# Mutating a minibinder against a DUF4160 protein

The surface this binder covers, on a DUF4160 domain-containing protein from Cytophagaceae, is made mostly of loops and helices. It includes the target's N-terminus, several phenylalanines and lysines, and exposed stretches of backbone. The binder, 94 residues long, lays two helices across it.

Target sequence: MPKLLIYRAVWIFTIFGTDIFENRKHVHIGRKGTEQLCKVWLEPDVEMAKSGELSLSEQREVLQITVLYREELIQQWEQFLSGQKVEIIKIN

Starting binder: QKELVARAIDEYWFYFRQMLALRPAVEAKGDPKLERAFKKYVKAYDKYDRAFYVIDMQADNPNRGITPKSLKVFEKAQKEVKKALKEAQKANAQ

Here is the predicted structure of the unmutated complex.
């Protein structure tokens, strides 16, 4: 599970290796230092797939960040499919 | 704990690349034995990947660190993915 994006040292965006078998691109998002994990679709639009114990306010926050960086996350997904290590995007 | 996570990152990429390397042969050969072995590998890999996520997130928590329970789950998943890879590679070589 490589980290794709770290938002202000709070939110960790990641993918799992078996995610490549799904036809619909997505990311998993958790709060740093917790075992929380939601699932958010990247295609066709950004949409919560599984809330993963995030509060409604946390869900809105991660969705907003995902919309902002959607294209970068899709590019990282394509790089991951090639088997190449993915560079982490850090947003301060 | 950070050294464990660092070694697991390289190990994770190794197992992921093996899954990518096996997939074309599994799809092309249509061999039920190879398909079953590959499905077992994918399942074992997924358990390993998720167990690694847990210990990686715990390692970032300065107040707690990696719990003994999570470490045991991770170590068990490591053994299982290693075994499942060997079996899938053997089936592919047949």
């Amino acid at each position: 599970m490589p980290k794709l994006l770290i938002y202000r040292a709070v939110w960790i965006f990641t993918i799992f290796g078996t995610d490549i078998f799904e036809n619909r691109k997505h990311v998993h998002i958790g709060r740093k230092g917790t075992e929380q994990l939601c699932k958010v679709w990247l295609e066709p639009d950004v949409e919560m797939a599984k809330s993963g114990e995030l509060s409604l306010s946390e869900q809105r926050e991660v969705l907003q960040i995902t919309v902002l960086y959607r294209e970068e996350l899709i590019q990282q997904w394509e790089q991951f499919l090639s088997g190449q290590k993915v560079e982490i995007i850090k947003i301060n | 704990q950070k050294e464990l996570v660092a070694r697991a990152i390289d190990e994770y990429w190794f197992y992921f690349r093996q899954m990518l390397a096996l997939r074309p042969a599994v799809e092309a050969k249509g061999d039920p034995k190879l398909e079953r072995a590959f499905k077992k590998y994918v399942k074992a890999y997924d358990k390993y990947d998720r167990a690694f996520y847990v210990i990686d997130m715990q390692a970032d928590n300065p107040n707690r660190g990696i719990t003994p329970k999570s470490l045991k789950v991770f170590e068990k998943a490591q053994k299982e993915v290693k075994k499942a890879l060997k079996e899938a590679q053997k089936a592919n070589a047949q």

All structures and binding outcomes here come from computation, and none has been measured. Each mutant is made from the running best, initially the starting binder, and compared with it.

## Around target G17 and F80

Binder Y45, on helix 2, rests against target G17 and T18. What does Y45L do?

Prediction: The mutant underperforms in silico and is set aside. Leucine makes no lasting contact, and binder Y12 and Y53 lose hydrogen bonds to the target backbone. The shorter side chain probably cannot span the gap that the ring fills.

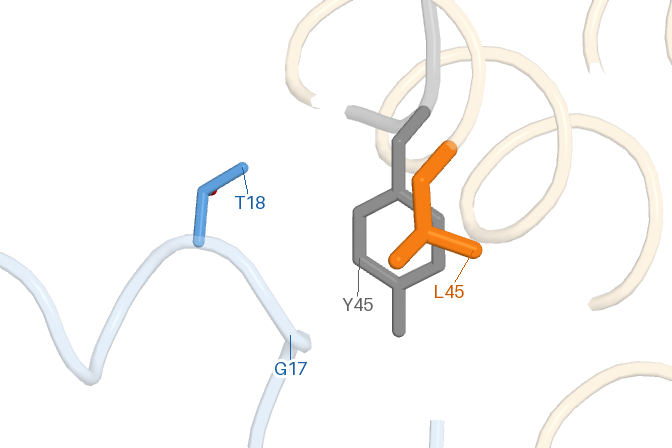
Y45L beside target G17 and T18, with the old side chain gray, the new one orange and target residues blue. Throughout, dashed lines are the polar contacts of just the one model drawn; the text goes by what most predictions agree on, which may be fewer bonds.

Binder F16, on helix 1, lies against target G17, I20 and F80. How does F16Y fare?

Prediction: It is predicted to bind better and becomes the running best. The ring keeps its contacts and adds a hydrogen bond to the backbone of target F80. That bond likely explains the gain, which comes even as binder R64 loses its salt bridge to target E35.

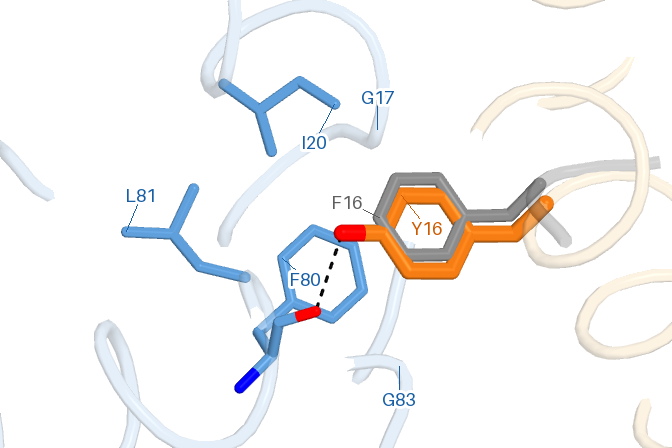
F16Y with target G17, I20 and F80.

Binder D49, on helix 2, hydrogen-bonds to the backbone of target M1 and G17 and touches target M1 and F16. What follows from D49L?

Prediction: The modelled interaction gets weaker, so aspartate stays. Leucine touches target F16, G17 and T18, but its side chain cannot hydrogen-bond, and binder D56 loses its salt bridge to target K3. Nonpolar contact seems a poor substitute for these polar links.

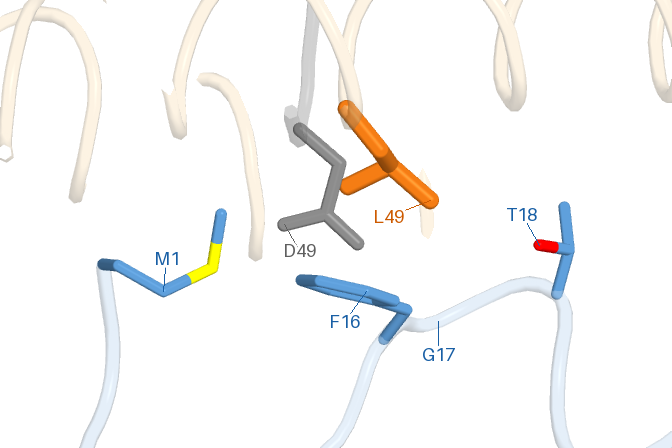
D49L with target M1, F16, G17 and T18.

Binder Y16 contacts target G17, I20 and F80 and bonds to the F80 backbone. What is expected of Y16E?

Prediction: This mutant is expected to be a far weaker binder. Glutamate retains only contact with target F80, and binder Y12 and R17 lose their bonds to the target backbone. Placing a charge against this largely nonpolar patch is probably costly.

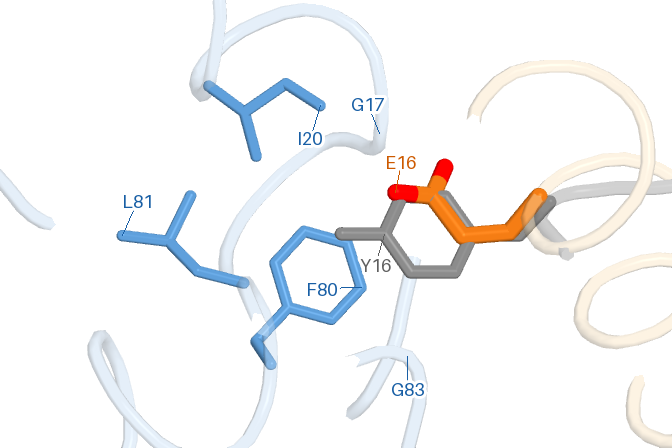
Y16E with target G17, I20 and F80.

Binder R17, on helix 1, hydrogen-bonds to the backbone of target G83. Does R17K matter?

Prediction: The mutation is predicted to be tolerated, with no gain, so arginine stays. Lysine only grazes target G83, which suggests that the lost bond contributes little.

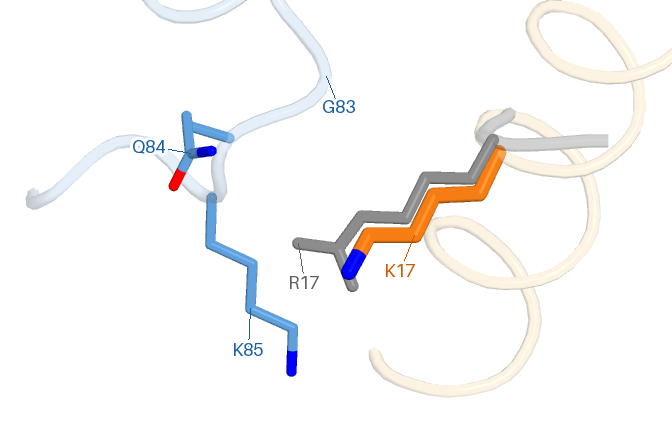
R17K with target G83, Q84 and K85.

Y16Q puts a neutral amide where the binder's ring meets target G17, I20 and F80. What happens?

Prediction: The mutant is predicted to bind worse. Glutamine reaches target G17 and F80 but loses I20 and the backbone bond. Its lack of charge may explain why it costs less than glutamate.

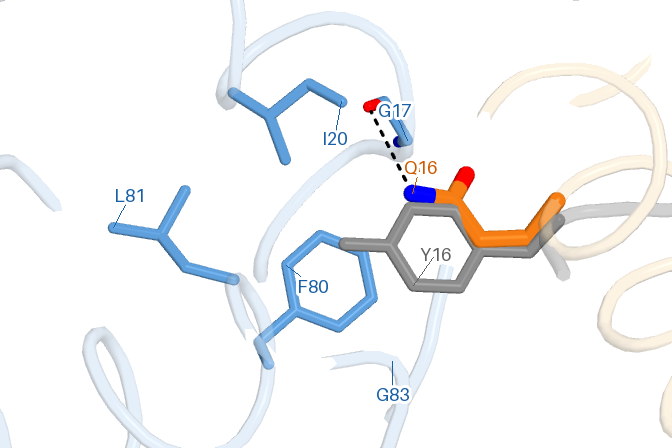
Y16Q with target G17, I20 and F80.

Binder L20, on helix 1, only brushes target I20, L81, S82 and G83. What is the effect of L20A?

Prediction: It is predicted to be damaging, and leucine stays. Alanine has no stable target contact. Elsewhere, binder D10 loses its salt bridge to target K85, while binder R64 regains one to target E35. These contacts do not clearly explain the result, though leucine may shelter neighbouring binder Y16.

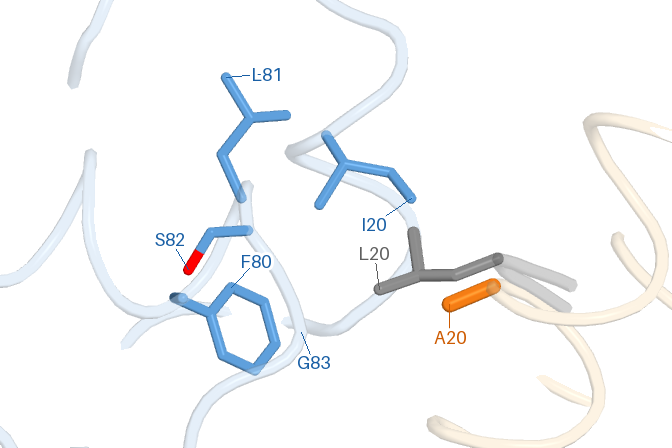
L20A with target I20, L81, S82 and G83.

Y16R replaces the binder's ring at target G17, I20 and F80 with a long, positive side chain. How does it compare?

Prediction: The modelled interaction gets much weaker. Arginine still touches target F80 and bonds to its backbone, but gives up G17 and I20, and binder Y12 and R17 lose their backbone bonds. The bond to F80 apparently cannot compensate for trading a ring for a charge.

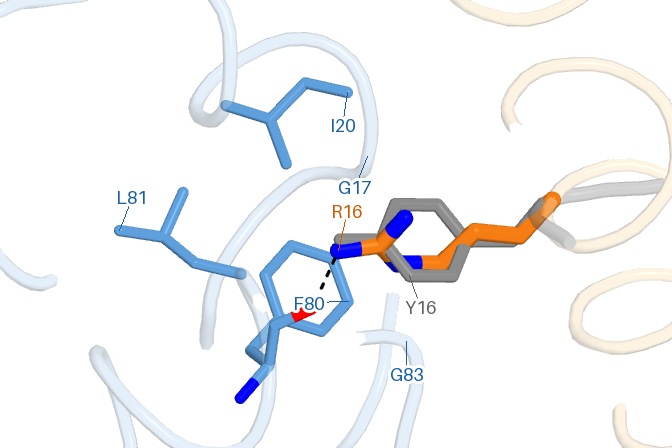
Y16R with target G17, I20 and F80.

## From target R31 to E35

Binder M57, on helix 2, leans on target I12 and K32 in the running best. What does M57Q bring?

Prediction: It outperforms the running best in silico and is carried forward with F16Y. Glutamine hydrogen-bonds to the backbone of target R31 and T34 and rests against T34. Binder N61 gains contact with target G33, and binder R64 pairs with target E35. An amide, able to donate and accept hydrogen bonds, probably suits this exposed backbone better than methionine does.

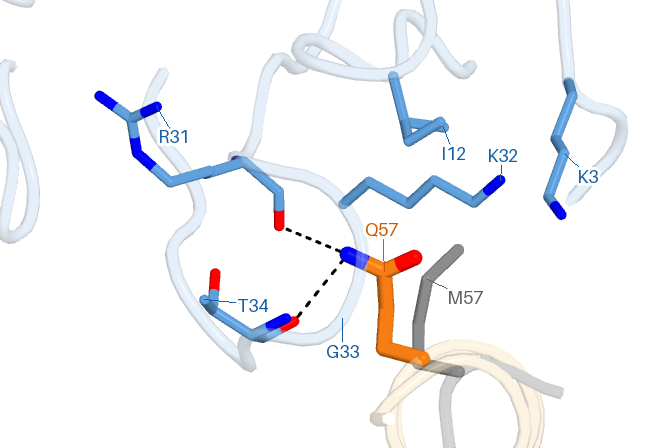
M57Q with target I12, R31, K32 and T34.

Binder V54, a turn earlier, touches target E35. How does V54L fare?

Prediction: Modelled binding is about the same, and valine stays. Leucine meets the same glutamate, so the extra bulk seems to find nothing new to cover.

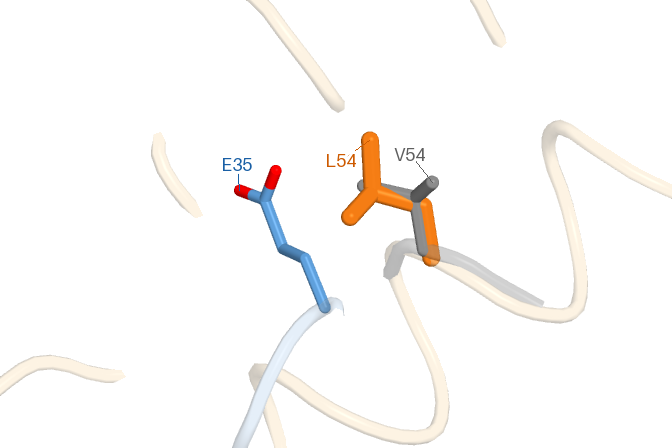
V54L with target E35.

## The target's N-terminus and the F80 patch

Binder D56, on helix 2, touches target M1 and forms a salt bridge with target K3. What does D56E change?

Prediction: The mutant is expected to bind about as well and is not adopted. Glutamate keeps both interactions and also lies along target K3. The flexible lysine can probably accommodate either length of acid.

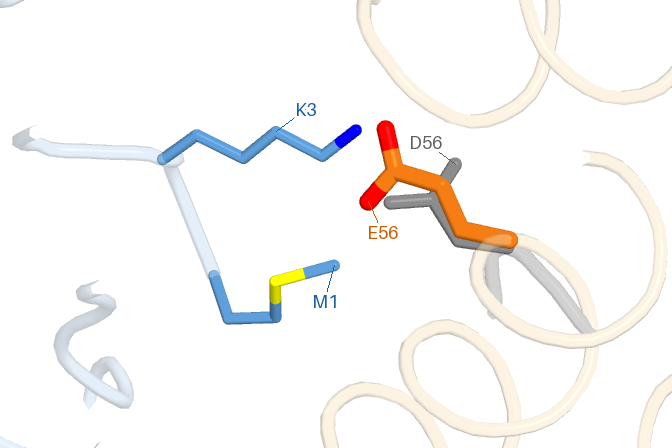
D56E with target M1 and K3.

Binder Y12, on helix 1, contacts target M1, P2 and F80 and hydrogen-bonds to the M1 backbone. What happens with Y12N?

Prediction: The modelled interaction gets stronger, and Y12N joins the running best. Asparagine keeps the backbone bond but sheds the ring's packing, and binder D56 stops touching target M1. The contacts do not explain the gain; perhaps the smaller residue makes the bond with less crowding.

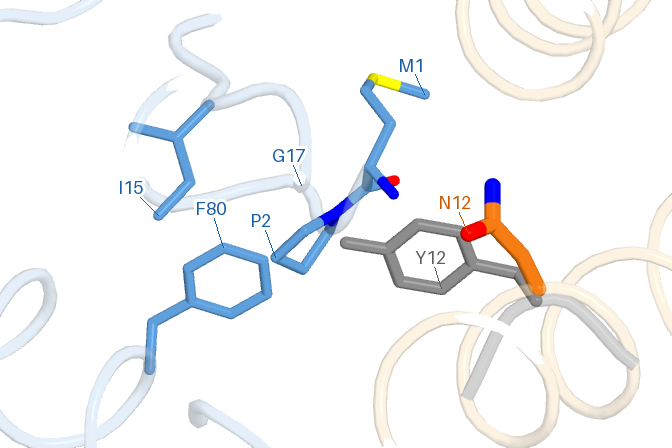
Y12N with target M1, P2 and F80.

The adjacent binder W13 spreads over target P2, F80, Q84 and K85. What is expected of W13M?

Prediction: It performs about equally in silico, so tryptophan stays. Methionine only skims target F80, G83 and Q84, and the salt bridge from binder D10 to target K85 disappears. Why these losses cost so little is unclear from the contacts.

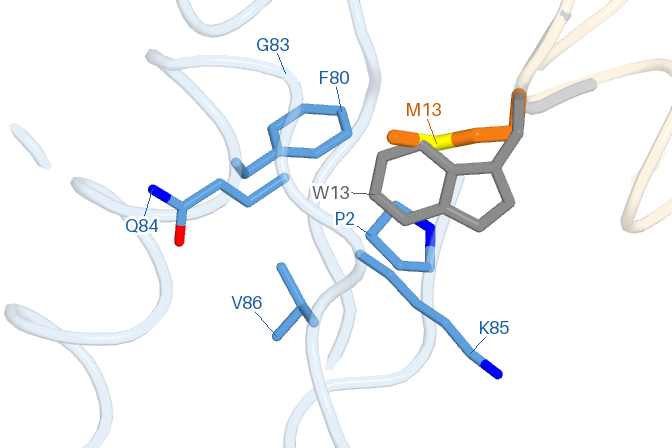
W13M with target P2, F80, Q84 and K85.

Y16L offers target G17, I20 and F80 a branched hydrocarbon in place of the binder's tyrosine. What results?

Prediction: The mutant is expected to be a weaker binder. Leucine touches target G17 and F80 but misses I20 and cannot make the backbone bond. Binder R17 also loses its bond to target G83. Hydrophobicity alone appears insufficient here.

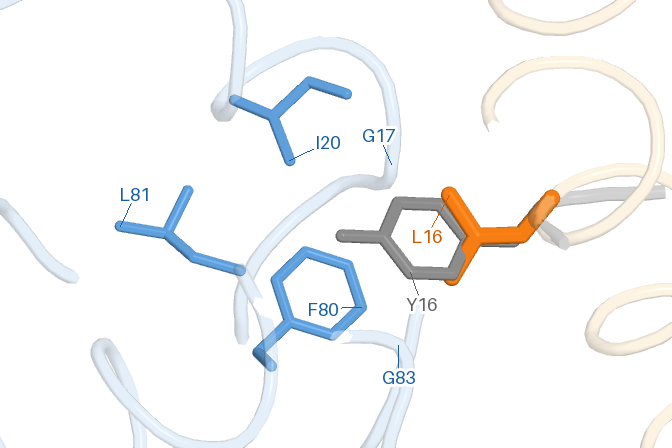
Y16L with target G17, I20 and F80.

## The charged rim

Binder R64, in the loop after helix 2, has no persistent target contact in the current running best. Does R64A matter?

Prediction: The mutation is predicted to be neutral and is not kept. Alanine makes no lasting contact either. Arginine's salt bridge to target E35 comes and goes between mutants, consistent with a minor role.

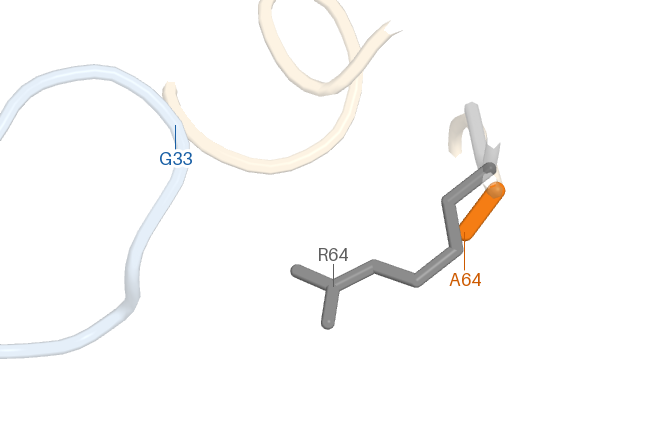
R64A with target G33.

Binder D10, on helix 1, forms a salt bridge with target K85. What does D10I do?

Prediction: The modelled interaction holds level, and aspartate stays. Isoleucine does not engage the target, and binder W13 trades contact with target P2 for G83. Water competes for exposed charges, which may be why this bridge is dispensable.

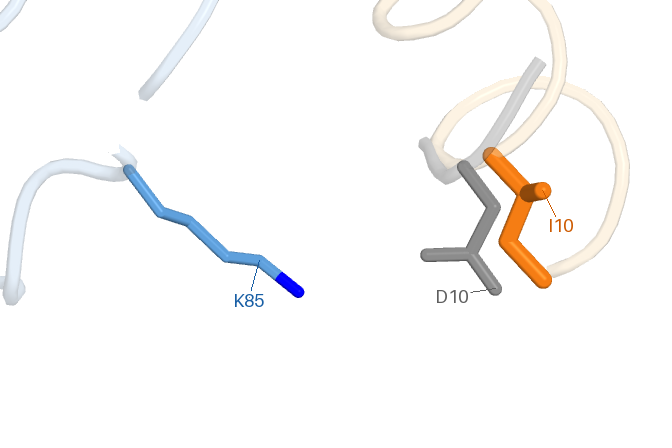
D10I with target K85.

## Either side of target G17

Binder D49 still bonds to the backbone of target M1 and G17. How does D49V compare?

Prediction: It is predicted to bind worse. Valine preserves the packing against target M1 and F16 but loses the hydrogen bonds. As with leucine, the likely cost is leaving target backbone groups without their polar partner.

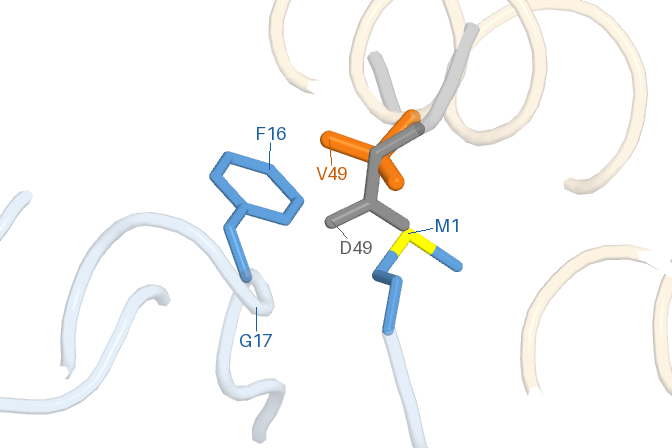
D49V with target M1, F16 and G17.

Y16H sets a smaller, polar ring where binder Y16 meets target G17, I20 and F80. What follows?

Prediction: The mutant underperforms in silico, so tyrosine stays. Histidine keeps target I20, F80 and the backbone bond but loses G17. Of the residues tried here, only tyrosine combines all this packing with the bond, which probably accounts for its lead.

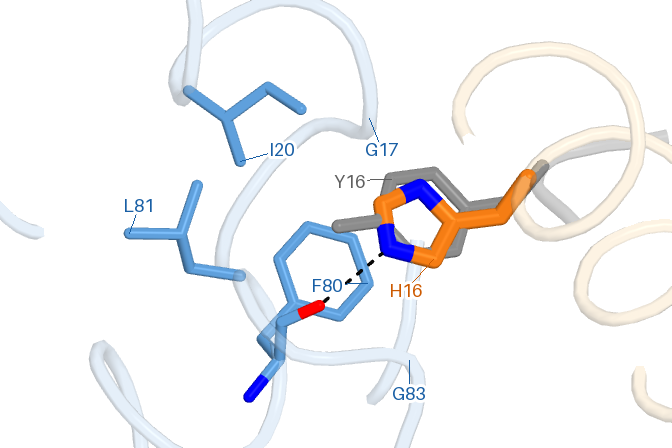
Y16H with target G17, I20 and F80.

## The whole interface

The best design overall carries Y12N, F16Y and M57Q. It is predicted to bind far better than the starting binder, and its interface is modelled with confidence.

Final binder: QKELVARAIDENWFYYRQMLALRPAVEAKGDPKLERAFKKYVKAYDKYDRAFYVIDQQADNPNRGITPKSLKVFEKAQKEVKKALKEAQKANAQ

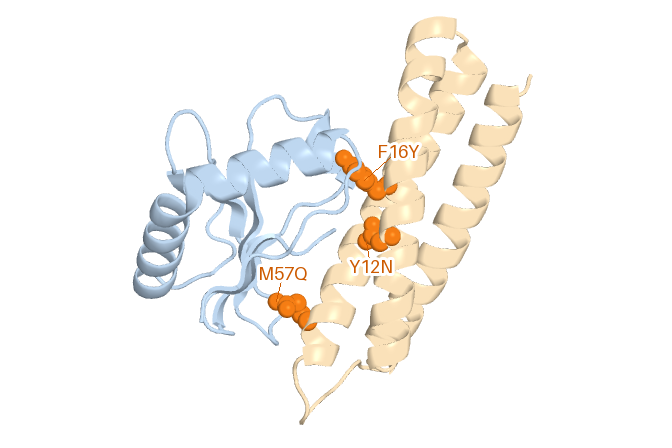
The final complex, with the target pale blue, the binder pale orange and the side chains changed by Y12N, F16Y and M57Q as orange spheres.

The predictions favor a binder that hydrogen-bonds to this target's exposed backbone with side chains that fit the surrounding surface. On helix 1, that means tyrosine at 16, covering target G17, I20 and F80, and a compact asparagine at 12 for target M1. On helix 2, it means aspartate at 49 for target M1 and G17, and glutamine at 57 for target R31 and T34.

The substitutions tried at binder positions 10, 13, 17, 54, 56 and 64 make little predicted difference. The predictions disfavor trimming binder L20 or Y45, putting a hydrophobic residue at 49, and replacing the tyrosine at 16, above all with a charged side chain.